Substitutions in a minibinder against an acidic leucine-rich nuclear phosphoprotein 32 family member

Target sequence: MVFINPKSDFIFCLKVTELVLDNCRSSNGEIEGLNESFKELEFLSMANVELTSLARLPTLSKLRKLELSDNIISGGLEVLAEKCPNLTYLNLSGNKIKDLSTVEALQNLKNLKSLDLFNCEITNLEDYRESVFELLHQITYLDGFDQEDNEAPDSEEEEDEGNFSKCAIASN

Starting binder: MPKDISLKEKVEILLAVAELYQDEAIELTIFVRDKKTGQTFTIRAKLPGKPAPDGVVYGPLNGYELKVVKKPRQ

Predicted structure:
Amino acid sequence: MVFINPKSDFIFCLKVTELVLDNCRSSNGEIEGLNESFKELEFLSMANVELTSLARLPTLSKLRKLELSDNIISGGLEVLAEKCPNLTYLNLSGNKIKDLSTVEALQNLKNLKSLDLFNCEITNLEDYRESVFELLHQITYLDGFDQEDNEAPDSEEEEDEGNFSKCAIASN
Amino acid sequence: MPKDISLKEKVEILLAVAELYQDEAIELTIFVRDKKTGQTFTIRAKLPGKPAPDGVVYGPLNGYELKVVKKPRQ
């Protein structure tokens, strides 16, 4: 019924600010269908789409929140700082992230405040939470919780805050 | 996961619908049913635009059945 114009103009993509494309498949584990025309996109969800690679992620300079849970991503995270530099929230829960060297690339996401890695193999590392917070100084929340003993003050100075308590960050 | 729809296809459906309704709706929820397999899925997008009346539009698209729910901004 609807025919596809081979030279179709994606100019209408310039208006979309939030996009949810969960629960489908991806060709060869790669992002397809998204292009540079989504310049106003602030929230993108591609949960449970069988992604293995982020290499084809277009530049999304206004993207602040990215949901990638329940995929098959094991690396290549450096593209996020290159393509989505203003990202503040990243959900990689349920992926194949194994170790700290993999998430080191996230250091370049200077505005990243919240990171979810729940159900990834990296959570099995000894001292997982302490190691990730030490590696990624910019984040406030890991897996929904900050470094402090369940109290909400936004203070991450360890020496003068309640978080400096030696029992404050018991690994669980 | 044996799904017939891909990311690329979801975006193509969204763009086809958004072209028709972009000036009338702020939020689109597109319910899609694959005529061949009966499988269903959803595409959601938020677009800046003028308020429009709430509405539901039905229509076919390339082997899919669509139910498009348009929501105006309050």

All structures and binding outcomes here are computed, not measured.

1. What do the binder substitutions S6→Q, R44→L, A45→Y and L47→M do together? Prediction: Computed binding goes down, and the starting design remains the baseline. Originally, binder strand residue R44 pairs backbones with target V20, L47 rests on target V16, A45 grazes the target, and loop residue S6 meets target R25. The variant cannot be placed reliably, so the cause is unclear.

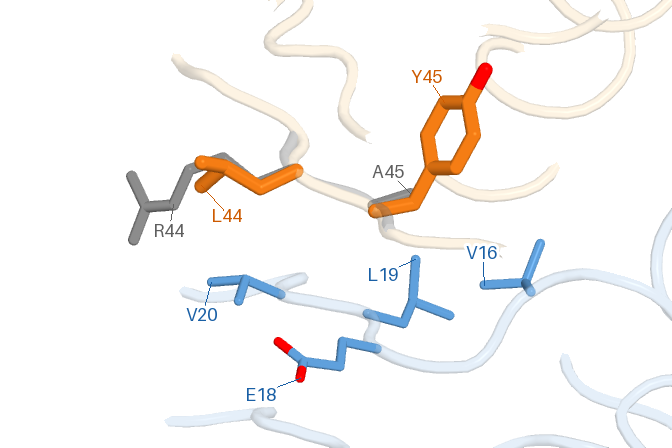
R44→L and A45→Y on the earlier pose, with old side chains gray, new ones orange, and target V16, E18, L19 and V20 blue. Throughout, dashed lines are the polar contacts of just the one model drawn; the description keeps to bonds found in a majority of the models.

2. What follows from K10→M, V11→T and A18→V in the helix, with P48→N in a loop? Prediction: The modelled interaction gets stronger, and all four enter the baseline. The pose shifts. M10 keeps contact with target L21 and C24, plausibly suiting them better uncharged, though it loses a hydrogen bond to target D22. T11 gains one to the backbone of target G33, and V18 reaches target F12 and K15. N48, which unlike proline can donate hydrogen bonds, bonds to the backbone of target L14 and K15. No substitution can be credited alone.

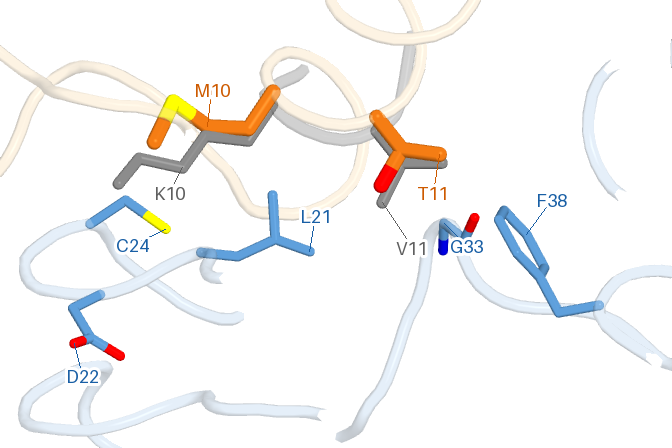
V11→T and K10→M on the new pose, near target L21, D22, C24, G33 and F38.

3. How does the binder respond to T11→L, L14→M, V32→W and T40→W? Prediction: Predicted binding is greatly reduced, so the baseline stays. Leucine lacks the hydroxyl that T11 offers target G33, and methionine replaces the helix residue resting on target L19. Strand positions 32 and 40 have no consistent target contact in the baseline. The helix substitutions are plausible causes, but no dependable pose emerges to confirm this.

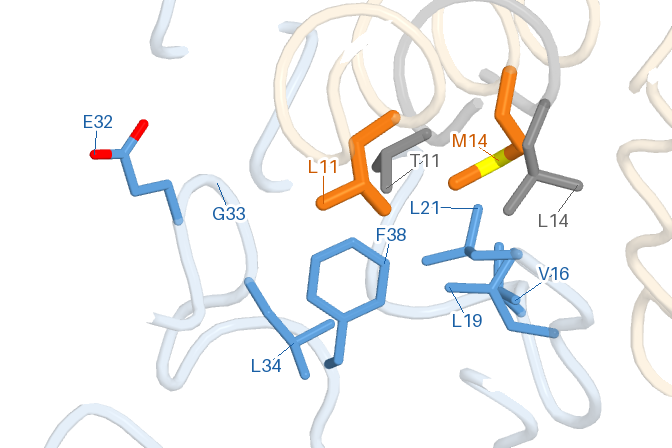
T11→L and L14→M among target residues including L19, L21, G33 and F38.

4. Does R33→D, on the first strand, matter? Prediction: Computed binding goes down, and arginine is kept. Neither residue steadily touches the target. The pose shifts, with binder L15 leaving target F12 and C13 for target L14 and F38. Added negative charge may suit an acidic target poorly, but no direct contact explains the result.

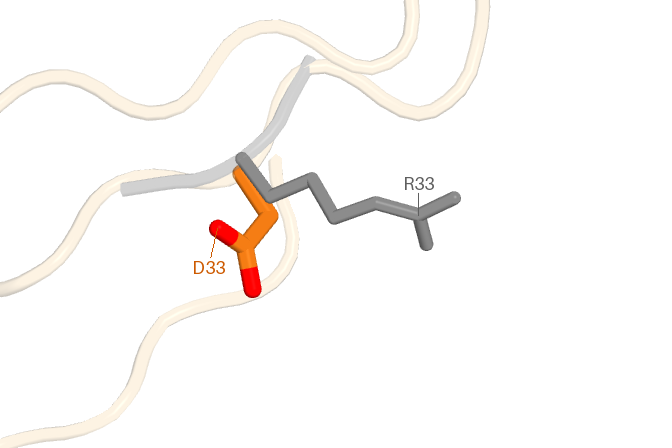
R33→D on the new pose, with no target residue near enough to draw.

5. What happens with Q22→E, F31→Y, F41→Y and A45→N? Prediction: The modelled interaction gets much weaker, and none is kept. In the baseline, binder strand residue F31 lies against target G162 and F164, while the other three only brush the target. Every substitution adds polarity or charge, but without a trustworthy pose the loss cannot be traced.

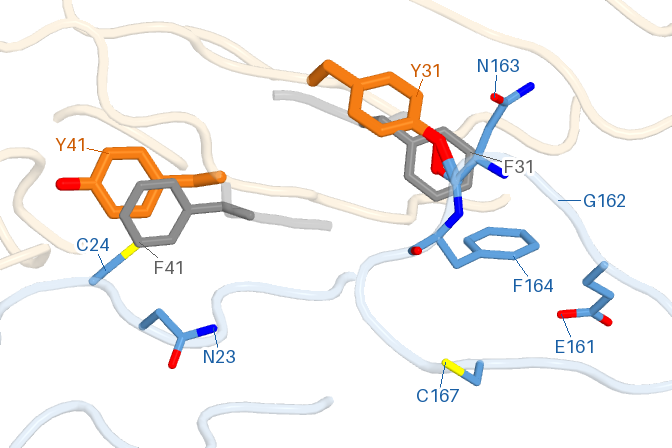
F31→Y and F41→Y near target residues including N23, C24, G162 and F164.

6. What does I43→T do on the second strand? Prediction: Predicted binding is reduced, so isoleucine stays. Threonine gains a hydrogen bond to the backbone of target V20 but gives up packing against target L21. The hydrophobic contact appears to be worth more than the bond.

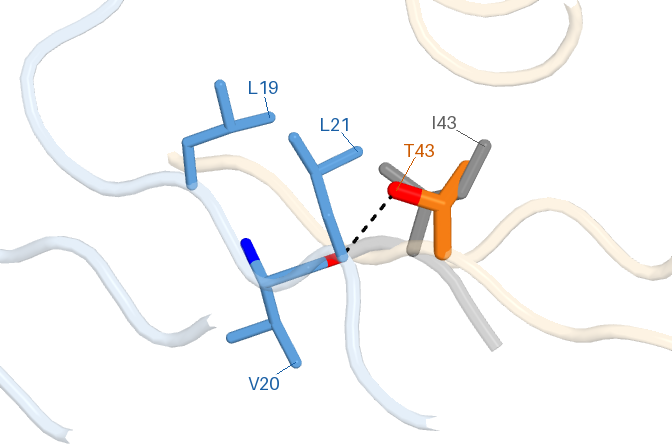
I43→T beside target L19, V20 and L21.

7. How does E19→A in the helix fare? Prediction: Computed binding goes up sharply, and A19 joins the baseline. Both residues touch target F12. Elsewhere, binder Y58 picks up target F3 and binder V56 leaves target S8. Alanine may help by removing a negative charge beside a nonpolar ring on an acidic target, though the contacts alone hardly explain so large a gain.

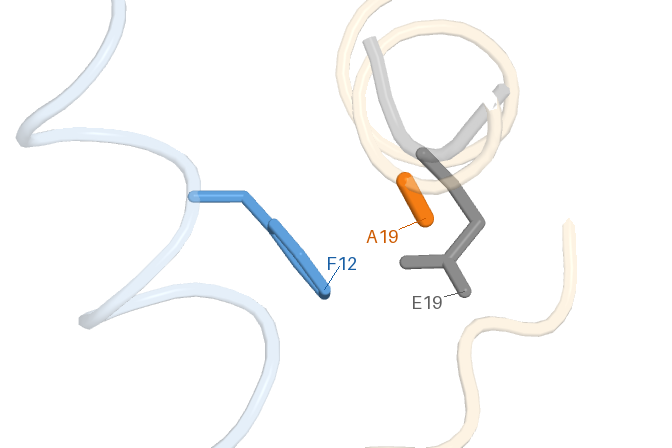
E19→A beside target F12.

8. What comes of L15→A, T40→E and F41→N? Prediction: The modelled interaction gets weaker, leaving the baseline as it is. Shortening helix residue 15 keeps contact with target F12 but loses target D9 and C13. On the binder strand, N41 hydrogen-bonds to the backbone of target D22 and N23, while E40 adds negative charge without a steady partner. Their separate effects are unknown.

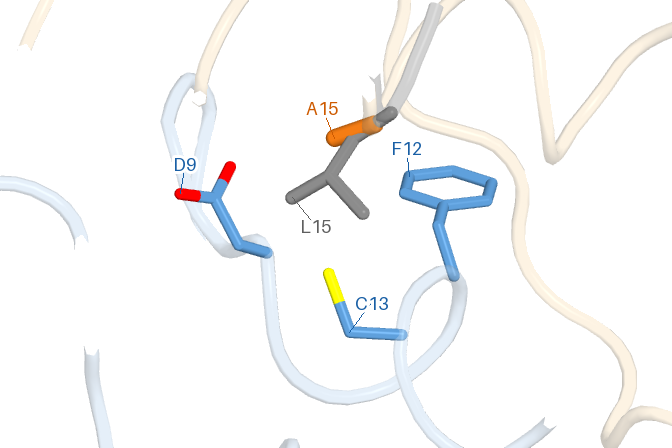
L15→A with target D9, F12 and C13.

9. What is the effect of N48→E in the loop? Prediction: Predicted binding is greatly reduced, and asparagine remains. Glutamate preserves backbone pairing with target K15 but loses packing on it and the hydrogen bond to the backbone of target L14. A carboxylate cannot donate that bond as an amide can, which probably contributes. Binder L14 also comes away from target L19.

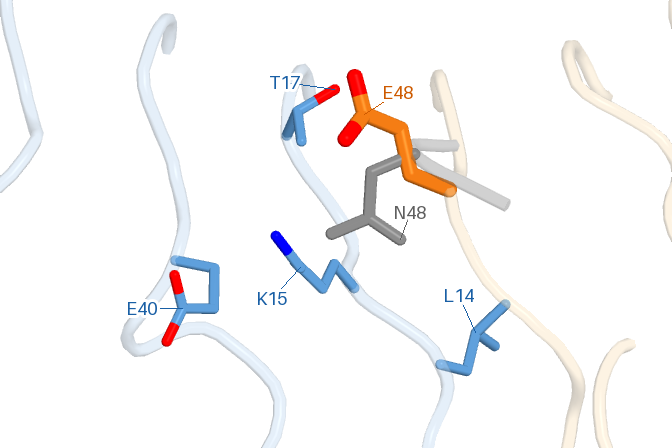
N48→E near target L14, K15, T17 and E40.

10. Does the isomer swap L47→I change anything? Prediction: Computed binding goes down, so leucine is retained. Leucine at this strand position packs against target V16, whereas isoleucine meets target K15. Branching closer to the backbone seems to cost the better hydrophobic fit.

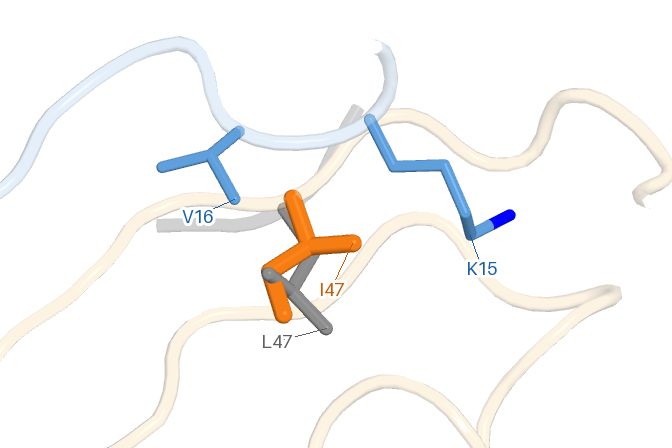
L47→I beside target K15 and V16.

11. How does N48→Y compare with the baseline? Prediction: The modelled interaction gets weaker, and tyrosine is dropped. It preserves the contacts with target K15 and T17 but, like glutamate, loses the bond to target L14. The pose shifts, again separating binder L14 from target L19. Both replacements suggest that asparagine's short amide suits this site.

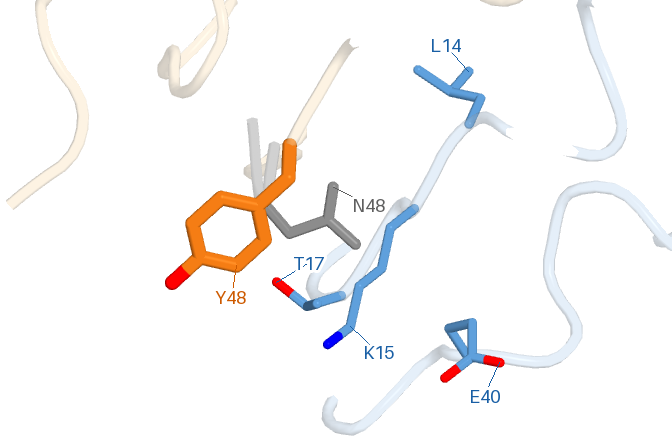
N48→Y near target L14, K15, T17 and E40.

12. What results from L14→G, L47→P and G55→E? Prediction: Computed binding goes down steeply, and the baseline holds. No reliable pose is found. Glycine removes the helix side chain that covers target L19, and proline may distort the strand facing target V16. Binder G55 has no steady contact to lose. Any of the three could contribute.

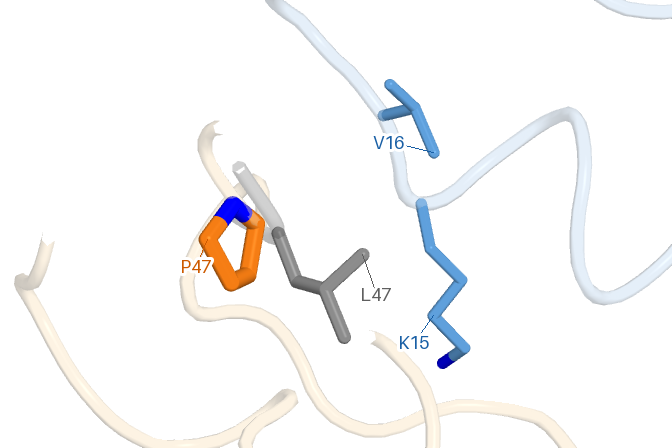
L47→P beside target K15 and V16.

13. What does L15→Y do in the helix? Prediction: Predicted binding is reduced, so tyrosine is not adopted. It leaves target D9 and F12, keeps target C13, reaches target F38 and hydrogen-bonds to the backbone of target G33. In the shifted pose, binder T11 loses its own bond to that glycine and its contact with target F38, suggesting that the large ring displaces a useful neighbour.

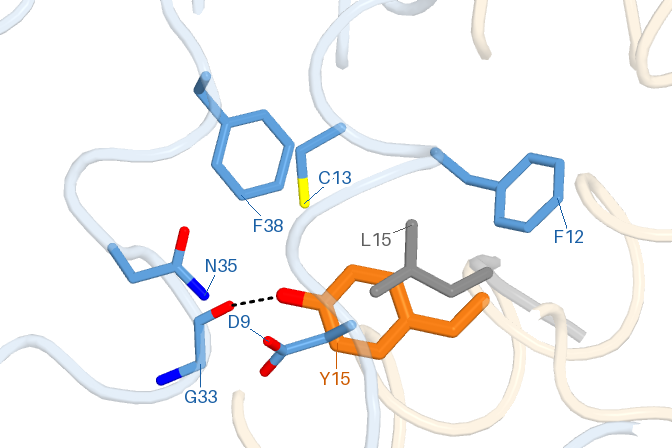
L15→Y with target D9, F12, C13, G33, N35 and F38.

14. How do L7→R, D54→L and K67→M fare together? Prediction: The modelled interaction gets far weaker, and all are discarded. Only helix position 7 steadily touches the target. Arginine still lies against target L21, C24, M46 and V49 and hydrogen-bonds to target S26, but backbone pairing with target R25 disappears. A charge in this hydrophobic pocket is the likeliest cause, although it is not tested alone.

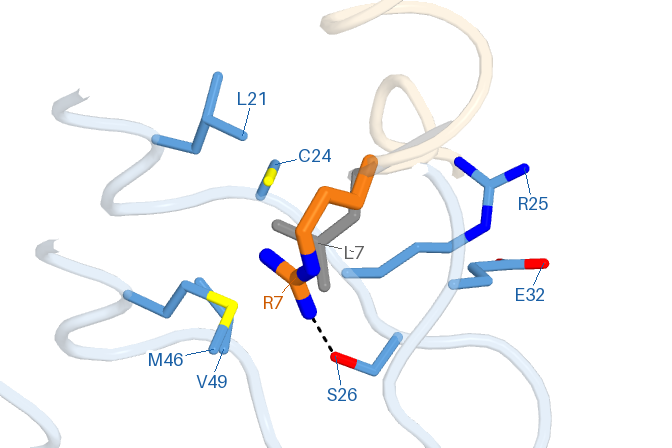
L7→R among target L21, C24, R25, S26, E32, M46 and V49.

15. What happens when a loop takes Q22→M? Prediction: Computed binding goes down, and glutamine stays. Methionine trades a backbone hydrogen bond to target K15 for packing on target F12. Binder R73 also loses its bond to target T17, and binder T11 leaves target F38. New contacts from binder P51 and V56 apparently do not compensate.

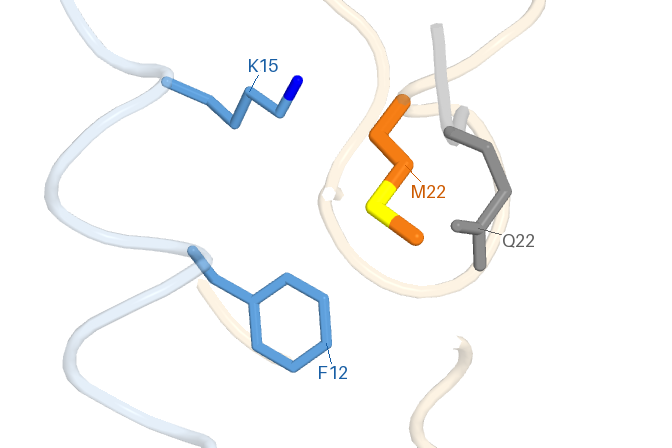
Q22→M near target F12 and K15.

16. What does removing one carbon through I43→V do? Prediction: Predicted binding is reduced, and isoleucine remains. Both residues touch target L21, so the contacts do not explain the difference. Taken with threonine in step 6, the result suggests that isoleucine's extra nonpolar bulk fills this spot better.

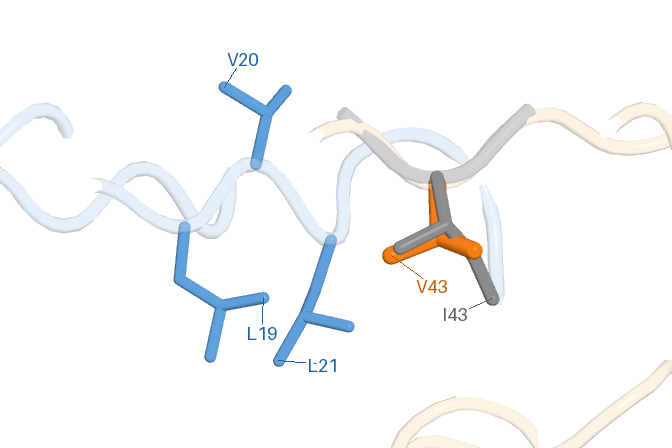
I43→V beside target L19, V20 and L21.

17. What follows from L7→F, E12→D, I43→P and R73→Y? Prediction: The modelled interaction gets much weaker, so none carries forward. The variant has no credible pose, leaving only inferences. Phenylalanine may crowd the pocket around target L21 and M46, proline may disrupt the strand beside target L21, and tyrosine replaces a residue bonded to target T17. Binder E12 only skims target I4 in the baseline.

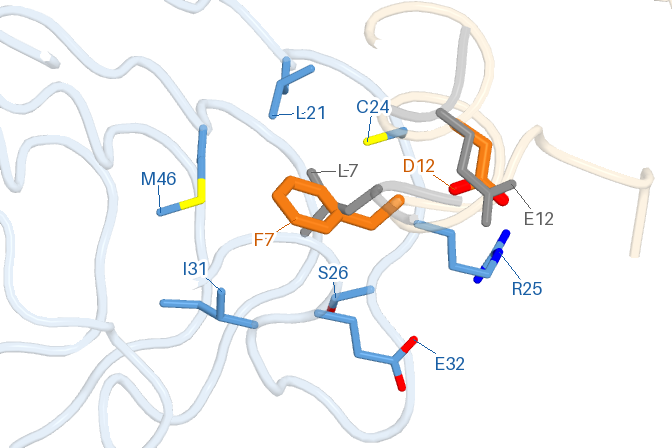
L7→F and E12→D near target residues including L21, C24, R25 and M46.

18. What is the effect of D4→P, L15→A and G59→L? Prediction: Predicted binding is greatly improved, and all three enter the baseline. Loop residue P4 keeps the backbone hydrogen bond to target R25 and adds packing against it. A15 gives up target D9, F12 and C13, and strand residue L59 has no steady contact. As the pose shifts, binder L14 reaches target F38 and binder V18 reaches target V16. Proline may help by stiffening the loop and removing a negative charge, but nothing isolates it. L15→A also appears in the weaker variant of step 8, so its own effect is unresolved.

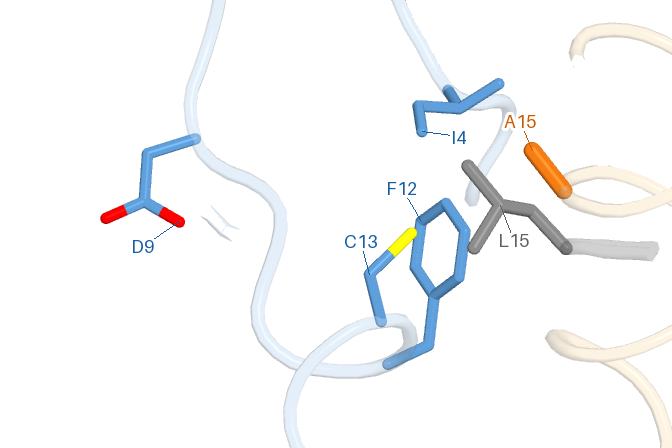
L15→A with target I4, D9, F12 and C13.

The best design overall comes from step 18, with predicted binding greatly improved over the start. It carries D4→P, K10→M, V11→T, L15→A, A18→V, E19→A, P48→N and G59→L.

Final binder: MPKPISLKEMTEILAAVVALYQDEAIELTIFVRDKKTGQTFTIRAKLNGKPAPDGVVYLPLNGYELKVVKKPRQ

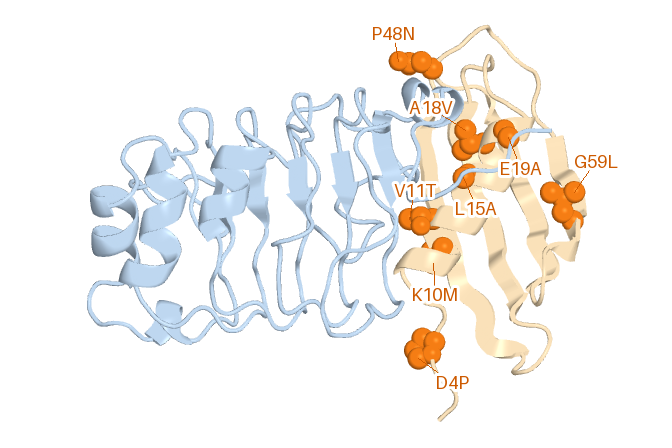
The final complex, with the target pale blue, the binder pale orange, and side chains that differ from the start as orange spheres.

The predictions favor a binder that combines backbone pairing with closely fitted nonpolar side chains. Binder I5 and L7 pair with target R25, while binder R44, K46 and N48 pair with target V20, E18, T17 and K15. Along that second stretch, single substitutions support isoleucine at 43, leucine at 47 and asparagine at 48. On the helix, the favored design sets L7 and M10 against target L21 and C24, hydrogen-bonds T11 to target G33, and lays L14 and V18 across target L19, F38, F12 and V16, although these choices are tested only in groups. Alanine is preferred to glutamate at binder position 19, and glutamine to methionine at 22. The predictions disfavor acidic residues at binder positions 19, 33 and 48 and tyrosine at 15. Less certainly, they also argue against charge or an aromatic ring at 7, glycine at 14, and proline within the pairing strand.